# Reshaping a minibinder against Vibrio vulnificus VV1_2093

The binder covers a mostly helical surface near the N-terminus of the UPF0304 protein VV1_2093 from Vibrio vulnificus. Leucine, isoleucine and methionine side chains lie there among glutamines, asparagines and tyrosines. The binder is a helical miniprotein of 93 residues.

Target sequence: MEMSNAQRLILSNQYKLMSQLDPENAEKYQRFQTIVERGYELQMRELNKDYGCITEALCKEIIDVMEMYHAMQESFRMLDADESTQVDQRRLQFLGFDIASEAQLVHYVRFLTESEGLYPQFDKGDHHFNSQMPMLEKYRRMLATWRKCPRQYHLCATELRQIFNA

Starting binder: LTNRELFEMLVDPNDGFLTDAYDLQEKMARFVEKFKREGGGGDAERDLREIESEARDIWRIHREALRQDPSLAFTMRLAFANLAHISRLVRAQ

This is the structural model for those sequences.
């Protein structure tokens, strides 16, 4: 991630303000200020990893992705035996997002499944919805394909392959 | 140089997103200075809610540019999270 010096100044000012409001944690905020001013990229990822707000639109998009995977799984269950052999069932597992680069999305998926109890049928696997590779742009291409299908919850084998190969 | 003069030297003059973000950060800083000087009151919560509302407006106005610029999107996400944290610190006083 490359950050401009103008961007660094905005963040530095905010950490200075936090130090004034919360002097008991001033050393923490001064550390953050040093990190953003000097651009220490390893430590910069820590600043945003557990903080941040995802937009209403992005929340809805993540839910749409999970709903698409539910619809694909339901469609697969309805395939006859010949059609089922044409679809790699492993491609129907919702893998989540990359904790290294998409951490806020992983946290949101875990919130939806664990705290809100949504999609209990999803296998969280050994990595707990950490796909270990960036997925957001792939899922966006898949959503565009899925939204064009005439029967989104009764997909044929060809449509399933088109979606997960998008 | 003043902080604003430094920002104006550093920012791309066509970057409306960063200009808006800087203006809001400066507005919050002035609010906090007043808040510490005068303590809380009826006007403080209203003023803080106006800053929070302005943050949402900035995000809405610039969402297309944020979608096309991941570096700017990262900064804006962190800056708005920081603004929210500052708001929580003010309310905890």
């Amino acid at each position: 991630m490359e950050m401009s010096n103008a961007q660094r100044l905005i963040l530095s000012n905010q950490y200075k303000l936090m130090s004034q409001l919360d002097p008991e944690n001033a050393e923490k905020y001064q550390r953050f200020q040093t990190i953003v001013e000097r651009g220490y990229e390893l430590q910069m990822r820590e600043l945003n990893k557990d903080y941040g707000c995802i937009t209403e639109a992005l929340c809805k998009e993540i839910i749409d992705v999970m709903e698409m995977y539910h619809a694909m799984q339901e469609s697969f269950r309805m395939l006859d035996a010949d059609e089922s052999t044409q679809v790699d069932q492993r491609r129907l597992q919702f893998l989540g997002f990359d904790i290294a680069s998409e951490a806020q999305l992983v946290h949101y998926v875990r919130f939806l499944t664990e705290s809100e109890g949504l999609y209990p049928q999803f296998d969280k696997g050994d990595h707990h919805f950490n796909s270990q590779m960036p997925m957001l742009e792939k899922y966006r291409r898949m959503l565009a394909t899925w939204r064009k299908c005439p029967r989104q919850y009764h997909l044929c084998a060809t449509e399933l392959r088109q979606i997960f190969n998008a | 140089l003043t902080n604003r003069e430094l920002f104006e030297m550093l920012v791309d003059p066509n970057d409306g997103f960063l200009t808006d973000a800087y203006d809001l950060q400066e507005k919050m800083a002035r609010f906090v200075e007043k808040f510490k000087r005068e303590g809380g009151g009826g006007d403080a919560e209203r003023d803080l809610r106006e800053i929070e509302s302005e943050a949402r407006d900035i995000w809405r106005i610039h969402r297309e540019a944020l979608r096309q610029d991941p570096s700017l999107a990262f900064t804006m996400r962190l800056a708005f999270a920081n603004l929210a944290h500052i708001s929580r610190l003010v309310r905890a006083q």

Nothing here comes from experiment: structures and outcomes alike are computed predictions. Each mutant carries one or more replacements in the binder and is compared with the incumbent, the best design up to that point.

## p.Val32Ile, p.Phe74Glu and p.His85Lys

Q: What happens when the starting binder takes p.Val32Ile, p.Phe74Glu and p.His85Lys?

A: The mutant ranks slightly better and becomes the incumbent. In helix 2, the binder's Ile32 keeps valine's contacts with target Leu17 and Leu21, offering them a little more hydrocarbon. In helix 4, its Glu74 retains target Met1 but gives up Met3, Met44 and Asn48. Binder Lys85 still lies against target Met18, but loses histidine's hydrogen bond to Tyr29 and sits near the like charge of Lys28. Elsewhere, binder Asn82 gains a hydrogen bond to target Tyr51. No single replacement can take the credit.

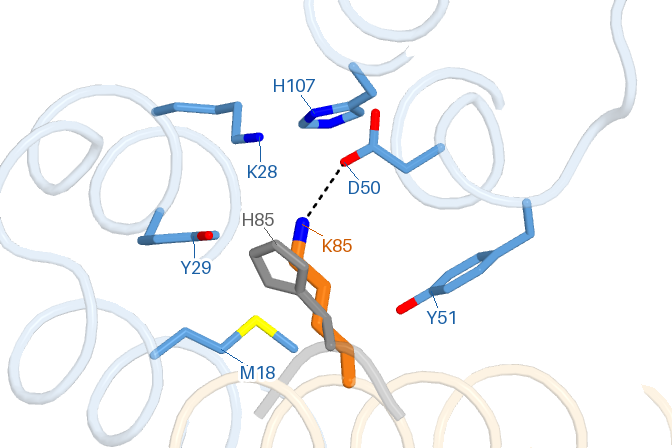
The p.His85Lys site with target Met18, Lys28 and Tyr29, showing the old side chain in gray, the new one in orange and target residues in blue. Each close-up shows one of several predicted models, with close polar atoms joined by dashes; the text goes by what most predictions agree on, which may be fewer bonds.

## p.Ala21Ile, p.Gln25Asn and p.Ala79Ile

Q: How does the binder fare with p.Ala21Ile and p.Gln25Asn in helix 2, plus p.Ala79Ile in helix 4?

A: The modelled interaction gets slightly stronger, and all three are kept. Binder Ile21 rests against target Ile10, which alanine only grazes. Binder Ile79 adds packing with target Ile10 and Leu11 while its backbone stays hydrogen-bonded to Gln14. The binder's shorter Asn25 trades hydrogen bonds and packing at target Ile10 and Asn13 for contact with Gln14. Fuller burial of target Ile10 is a plausible benefit, though the replacements are tested together.

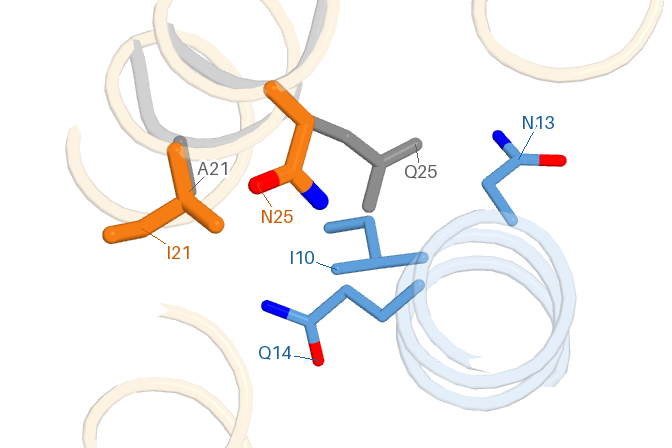
The p.Gln25Asn and p.Ala21Ile sites with target Ile10, Asn13 and Gln14.

## p.Leu78Val

Q: What does p.Leu78Val do in helix 4?

A: It ranks far worse, so leucine stays. Binder Leu78 reaches target Leu11, Leu47 and Tyr51, whereas valine meets Leu11 and Tyr15. Leucine's length probably lets it bridge separate stretches of the target. Valine is also hydrophobic, but it is shorter and branches next to the backbone, which suits a helix less well.

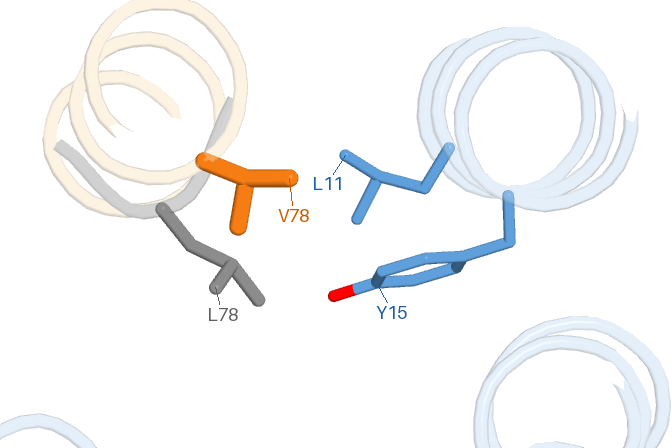
The p.Leu78Val site with target Leu11 and Tyr15, the old binder superimposed on the new pose.

## p.Phe17Val, p.Tyr22Phe and p.Lys36Arg

Q: How does helix 2 respond to p.Phe17Val, p.Tyr22Phe and p.Lys36Arg?

A: The ranking is essentially unchanged, and the incumbent stands. Binder position 17 has no consistent target contact with either side chain. Binder Phe22 covers target Ile10 as tyrosine does, suggesting that the hydroxyl matters little. Binder Arg36 preserves the hydrogen bond to the backbone of target Gln20 and adds packing there, without evident net benefit.

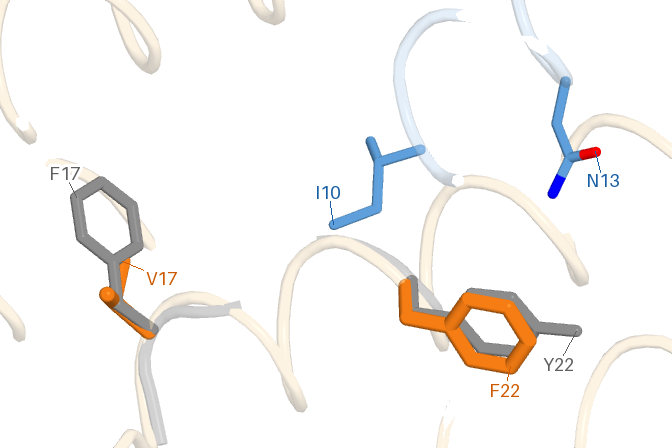
The p.Tyr22Phe and p.Phe17Val sites with target Ile10 and Asn13.

## p.Leu6Arg

Q: What follows when p.Leu6Arg puts a charge into helix 1?

A: The replacement is computed to be slightly favorable and is carried forward. Leucine sits against target Leu9, while arginine hardly reaches it. Hydrogen bonds appear elsewhere, from binder Asn25 to target Gln14 and from the backbone of binder Ala81 to target Tyr51. The benefit may be indirect, since arginine's own contacts do not explain it.

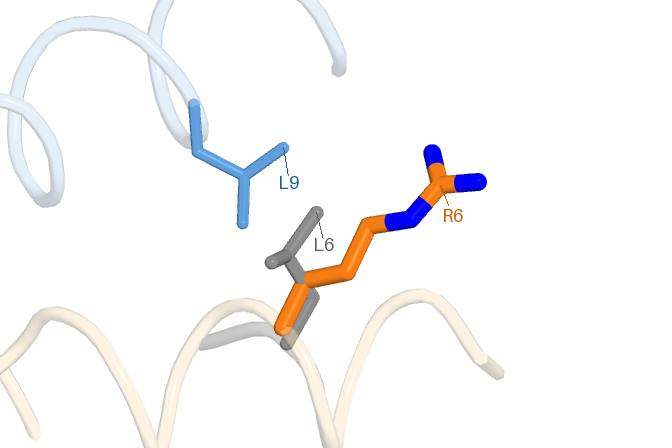
The p.Leu6Arg site with target Leu9.

## p.Ile51Leu

Q: Where does p.Ile51Leu, in helix 3, leave the design?

A: This mutant ranks worse and is dropped. Neither side chain holds a contact with the target, yet binder Tyr22 loses target Ile10 and binder Asn25 loses its hydrogen bond to target Gln14, while other contacts form. Altered packing within the binder might be responsible, but the contacts give no direct explanation.

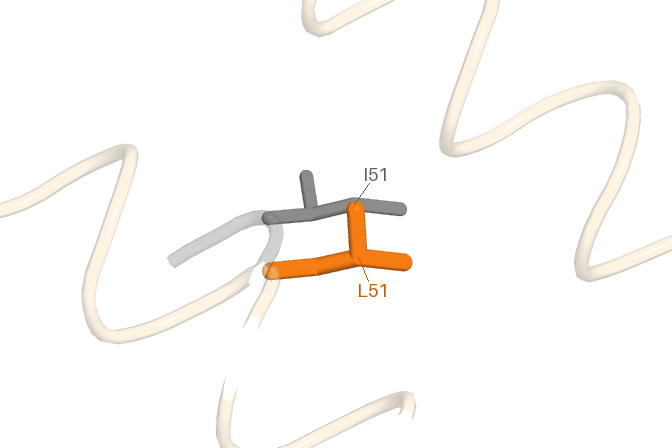
The p.Ile51Leu site, with no target residue near enough to draw.

## p.Ile21Phe, p.Tyr22Ile and p.Leu89Trp

Q: What comes of combining p.Ile21Phe, p.Tyr22Ile and p.Leu89Trp?

A: The modelled interaction gets far weaker, and none is kept. Both helix 2 positions still touch target Ile10. In helix 4, binder Trp89 retains target Leu21 and Asp22 and adds a hydrogen bond to the latter, but loses leucine's contact with Met18. Binder Phe7 also comes away from target Ala6 and Ile10. The new shapes may shift how the helices sit, although the cause cannot be assigned to one replacement.

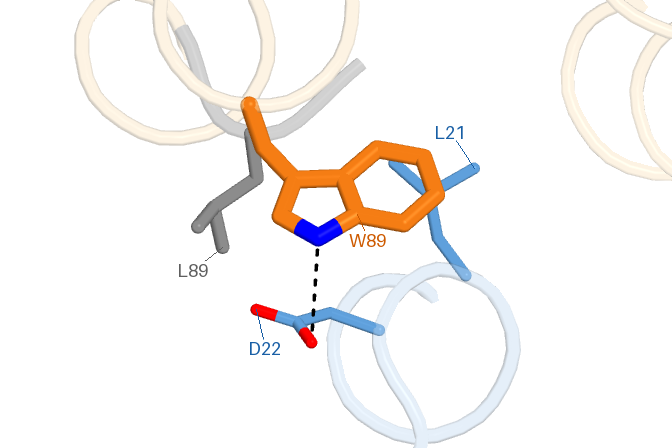
The p.Leu89Trp site with target Leu21 and Asp22, the old binder superimposed on the new pose.

## p.Tyr22Leu, p.Lys36Tyr, p.Leu78Val and p.Ile86Ser

Q: How does a mutant with p.Tyr22Leu, p.Lys36Tyr, p.Leu78Val and p.Ile86Ser compare?

A: It ranks far worse and is discarded. The prediction cannot place it reliably, so its contacts are unknown. In the incumbent, Tyr22 covers target Ile10, Lys36 brushes target Gln20, Leu78 meets target Met1, Leu11, Leu47 and Tyr51, and Ile86 lies on target Gln14, Leu17 and Met18. Valine at 78 is already unfavorable alone, and a small, polar serine at 86 would probably remove more hydrophobic packing.

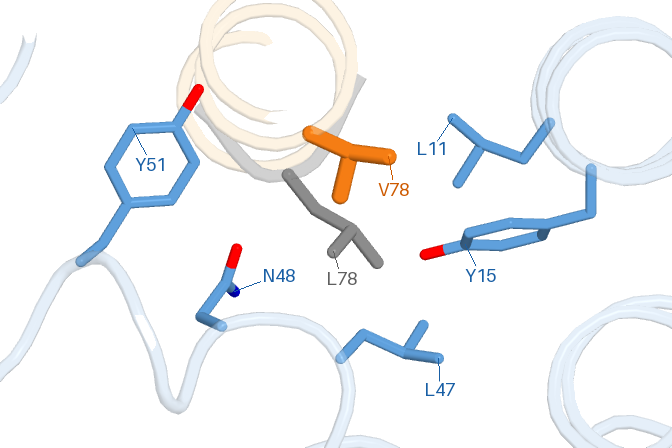
The p.Leu78Val site with target Leu11, Tyr15, Leu47 and Tyr51, the old binder superimposed on the new pose.

## p.Ile21Trp

Q: What is the effect of p.Ile21Trp in helix 2?

A: It is computed to be slightly unfavorable, so isoleucine remains. Despite its size, tryptophan only skims target Ile10, where isoleucine sits closely. Binder Thr75 also loses its hydrogen bond to the backbone of target Glu2. The broad, rigid ring may fit here less readily than a compact branched chain.

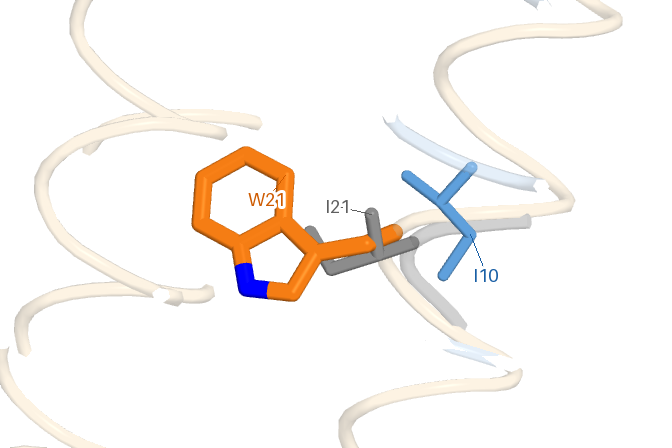
The p.Ile21Trp site with target Ile10.

## p.Thr75Phe

Q: How does p.Thr75Phe play out in helix 4?

A: The modelled interaction gets weaker, and threonine is retained. Binder Thr75 touches target Met3 and Gln7 and hydrogen-bonds to the backbone of Glu2. Phenylalanine keeps target Gln7 and reaches Ile10 and Leu11, but forfeits Met3 and the hydrogen bond. Other binder residues already cover that hydrophobic patch, so the added packing may not repay the lost polar contact.

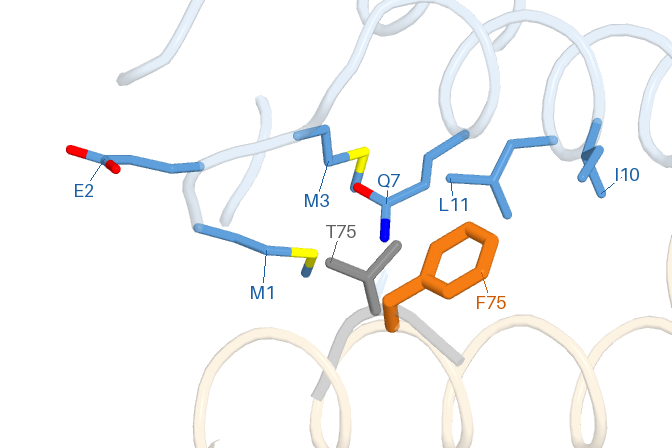
The p.Thr75Phe site with target Glu2, Met3, Gln7, Ile10 and Leu11.

## p.Tyr22Phe, p.Lys27Arg and p.Lys34Arg

Q: What do p.Tyr22Phe, p.Lys27Arg and p.Lys34Arg do together in helix 2?

A: The mutant ranks about level with the incumbent and is not adopted. Binder Phe22 again preserves the packing against target Ile10. Binder positions 27 and 34 keep their positive charge and make no lasting target contact before or after.

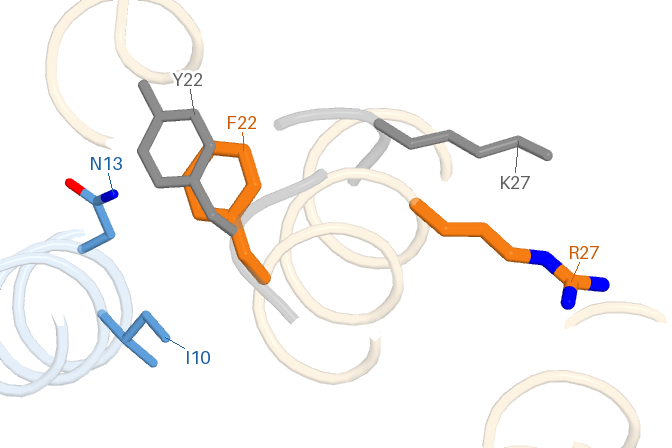
The p.Tyr22Phe and p.Lys27Arg sites with target Ile10 and Asn13.

## p.Leu10Ser, p.Tyr22Ser and p.Ser71Tyr

Q: What results from p.Leu10Ser, p.Tyr22Ser and p.Ser71Tyr, in helices 1, 2 and 4 respectively?

A: The set is computed to be strongly unfavorable and is rejected. No dependable arrangement of the complex emerges. In the incumbent, Leu10 lies against target Asn5, Ala6 and Leu9, Tyr22 covers target Ile10, and Ser71 scarcely meets target Glu2. The new serines plausibly strip away hydrophobic packing, but their effect cannot be separated from that of the added tyrosine.

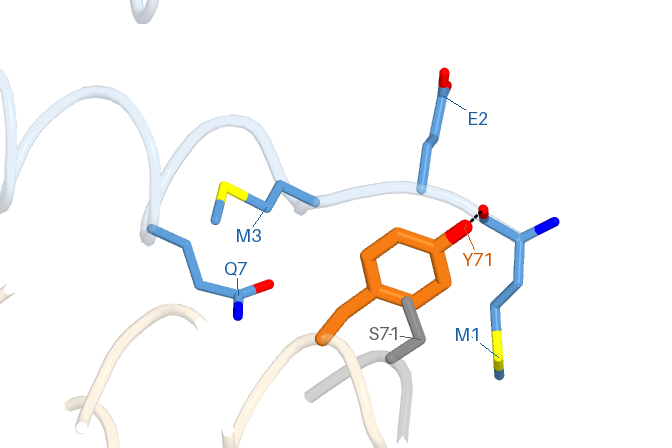
The p.Ser71Tyr site with target Met1, Glu2, Met3 and Gln7, the old binder superimposed on the new pose.

## p.Arg46Glu, p.Ser87Val, p.Val90Gln and p.Gln93Asn

Q: How does the design do with p.Arg46Glu, p.Ser87Val, p.Val90Gln and p.Gln93Asn?

A: It ranks better and takes over as the incumbent. Binder positions 46, in helix 3, and 87, in helix 4, have no persistent target contact in either form. Binder Gln90 leans on target Leu21 as valine does, while the terminal Asn93 loses glutamine's hydrogen bond to that leucine's backbone. These contacts do not explain the gain, which might instead reflect the binder's charge or internal packing.

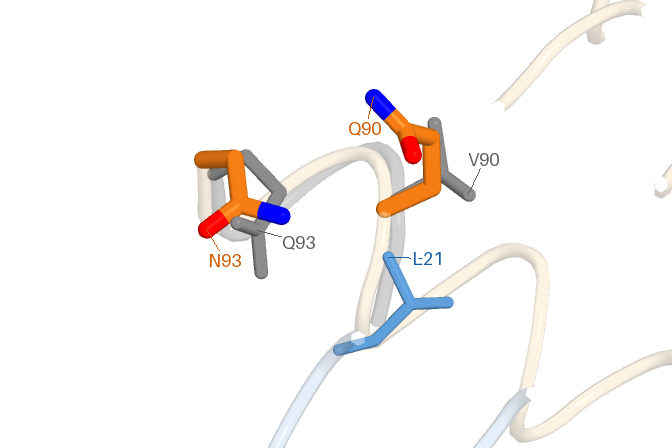
The p.Val90Gln and p.Gln93Asn sites with target Leu21.

## p.Asn25Gln

Q: What happens when p.Asn25Gln returns glutamine to helix 2?

A: The modelled interaction stays about the same, so asparagine is kept. Both amides touch target Gln14 and hydrogen-bond to it, and the longer glutamine also bonds to the backbone of target Ile10. Meanwhile, binder Ile21 gains packing with that isoleucine and binder Tyr22 loses it, so the shifts may cancel.

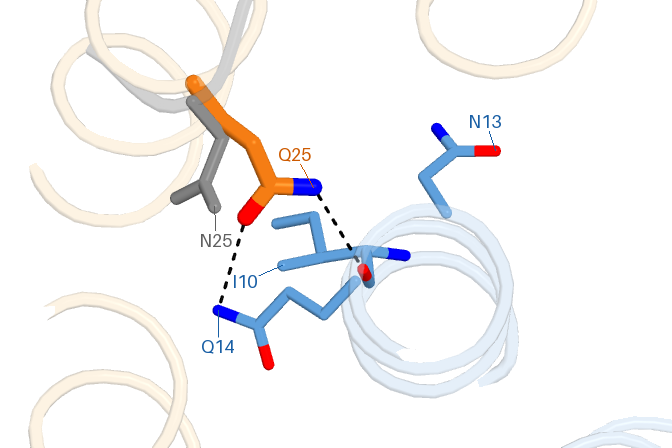
The p.Asn25Gln site with target Ile10, Asn13 and Gln14.

## The resulting design

The best design overall ranks far better than the start. It carries p.Leu6Arg, p.Ala21Ile, p.Gln25Asn, p.Val32Ile, p.Arg46Glu, p.Phe74Glu, p.Ala79Ile, p.His85Lys, p.Ser87Val, p.Val90Gln and p.Gln93Asn.

Final binder: LTNRERFEMLVDPNDGFLTDIYDLNEKMARFIEKFKREGGGGDAEEDLREIESEARDIWRIHREALRQDPSLAETMRLIFANLAKIVRLQRAN

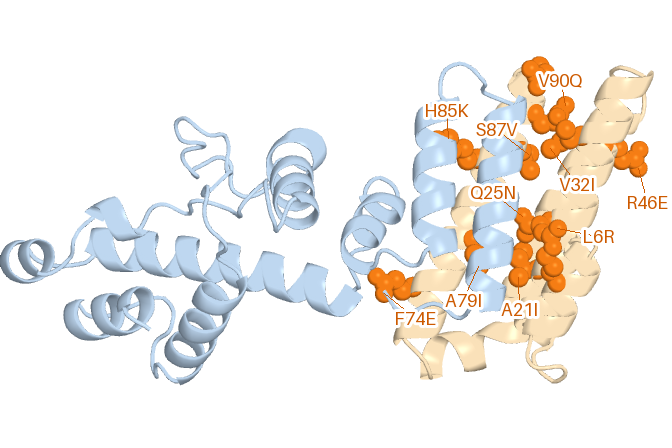
The whole final complex, with the target in pale blue, the binder in pale orange and side chains that differ from the start as orange spheres.

## What this target wants from a binder

The predictions favor hydrophobic coverage along the target's N-terminal helix. Binder Phe7, Leu10, Leu18, Tyr22 and Ile79 together cover target Ala6, Leu9, Ile10 and Leu11, while binder Ile32, Ile86 and Leu89 cover target Leu17, Met18 and Leu21. The clearest individual preference is for leucine over valine at binder position 78, where it spans target Leu11, Leu47 and Tyr51.

Polar side chains complete the modelled interface. Binder Asn3 hydrogen-bonds to target Asn13, binder Asn25 and Asn82 to target Gln14, and binder Thr75 to the target backbone. Binder position 25 accepts either amide, and position 22 appears to accept tyrosine or phenylalanine.

In the binder, the predictions argue against Val78, Phe75, Leu51 and, mildly, Trp21. Nonaromatic residues at 22, serine at 10 or 86, and tryptophan at 89 also warrant caution, although they appear only alongside other replacements in mutants that rank far worse.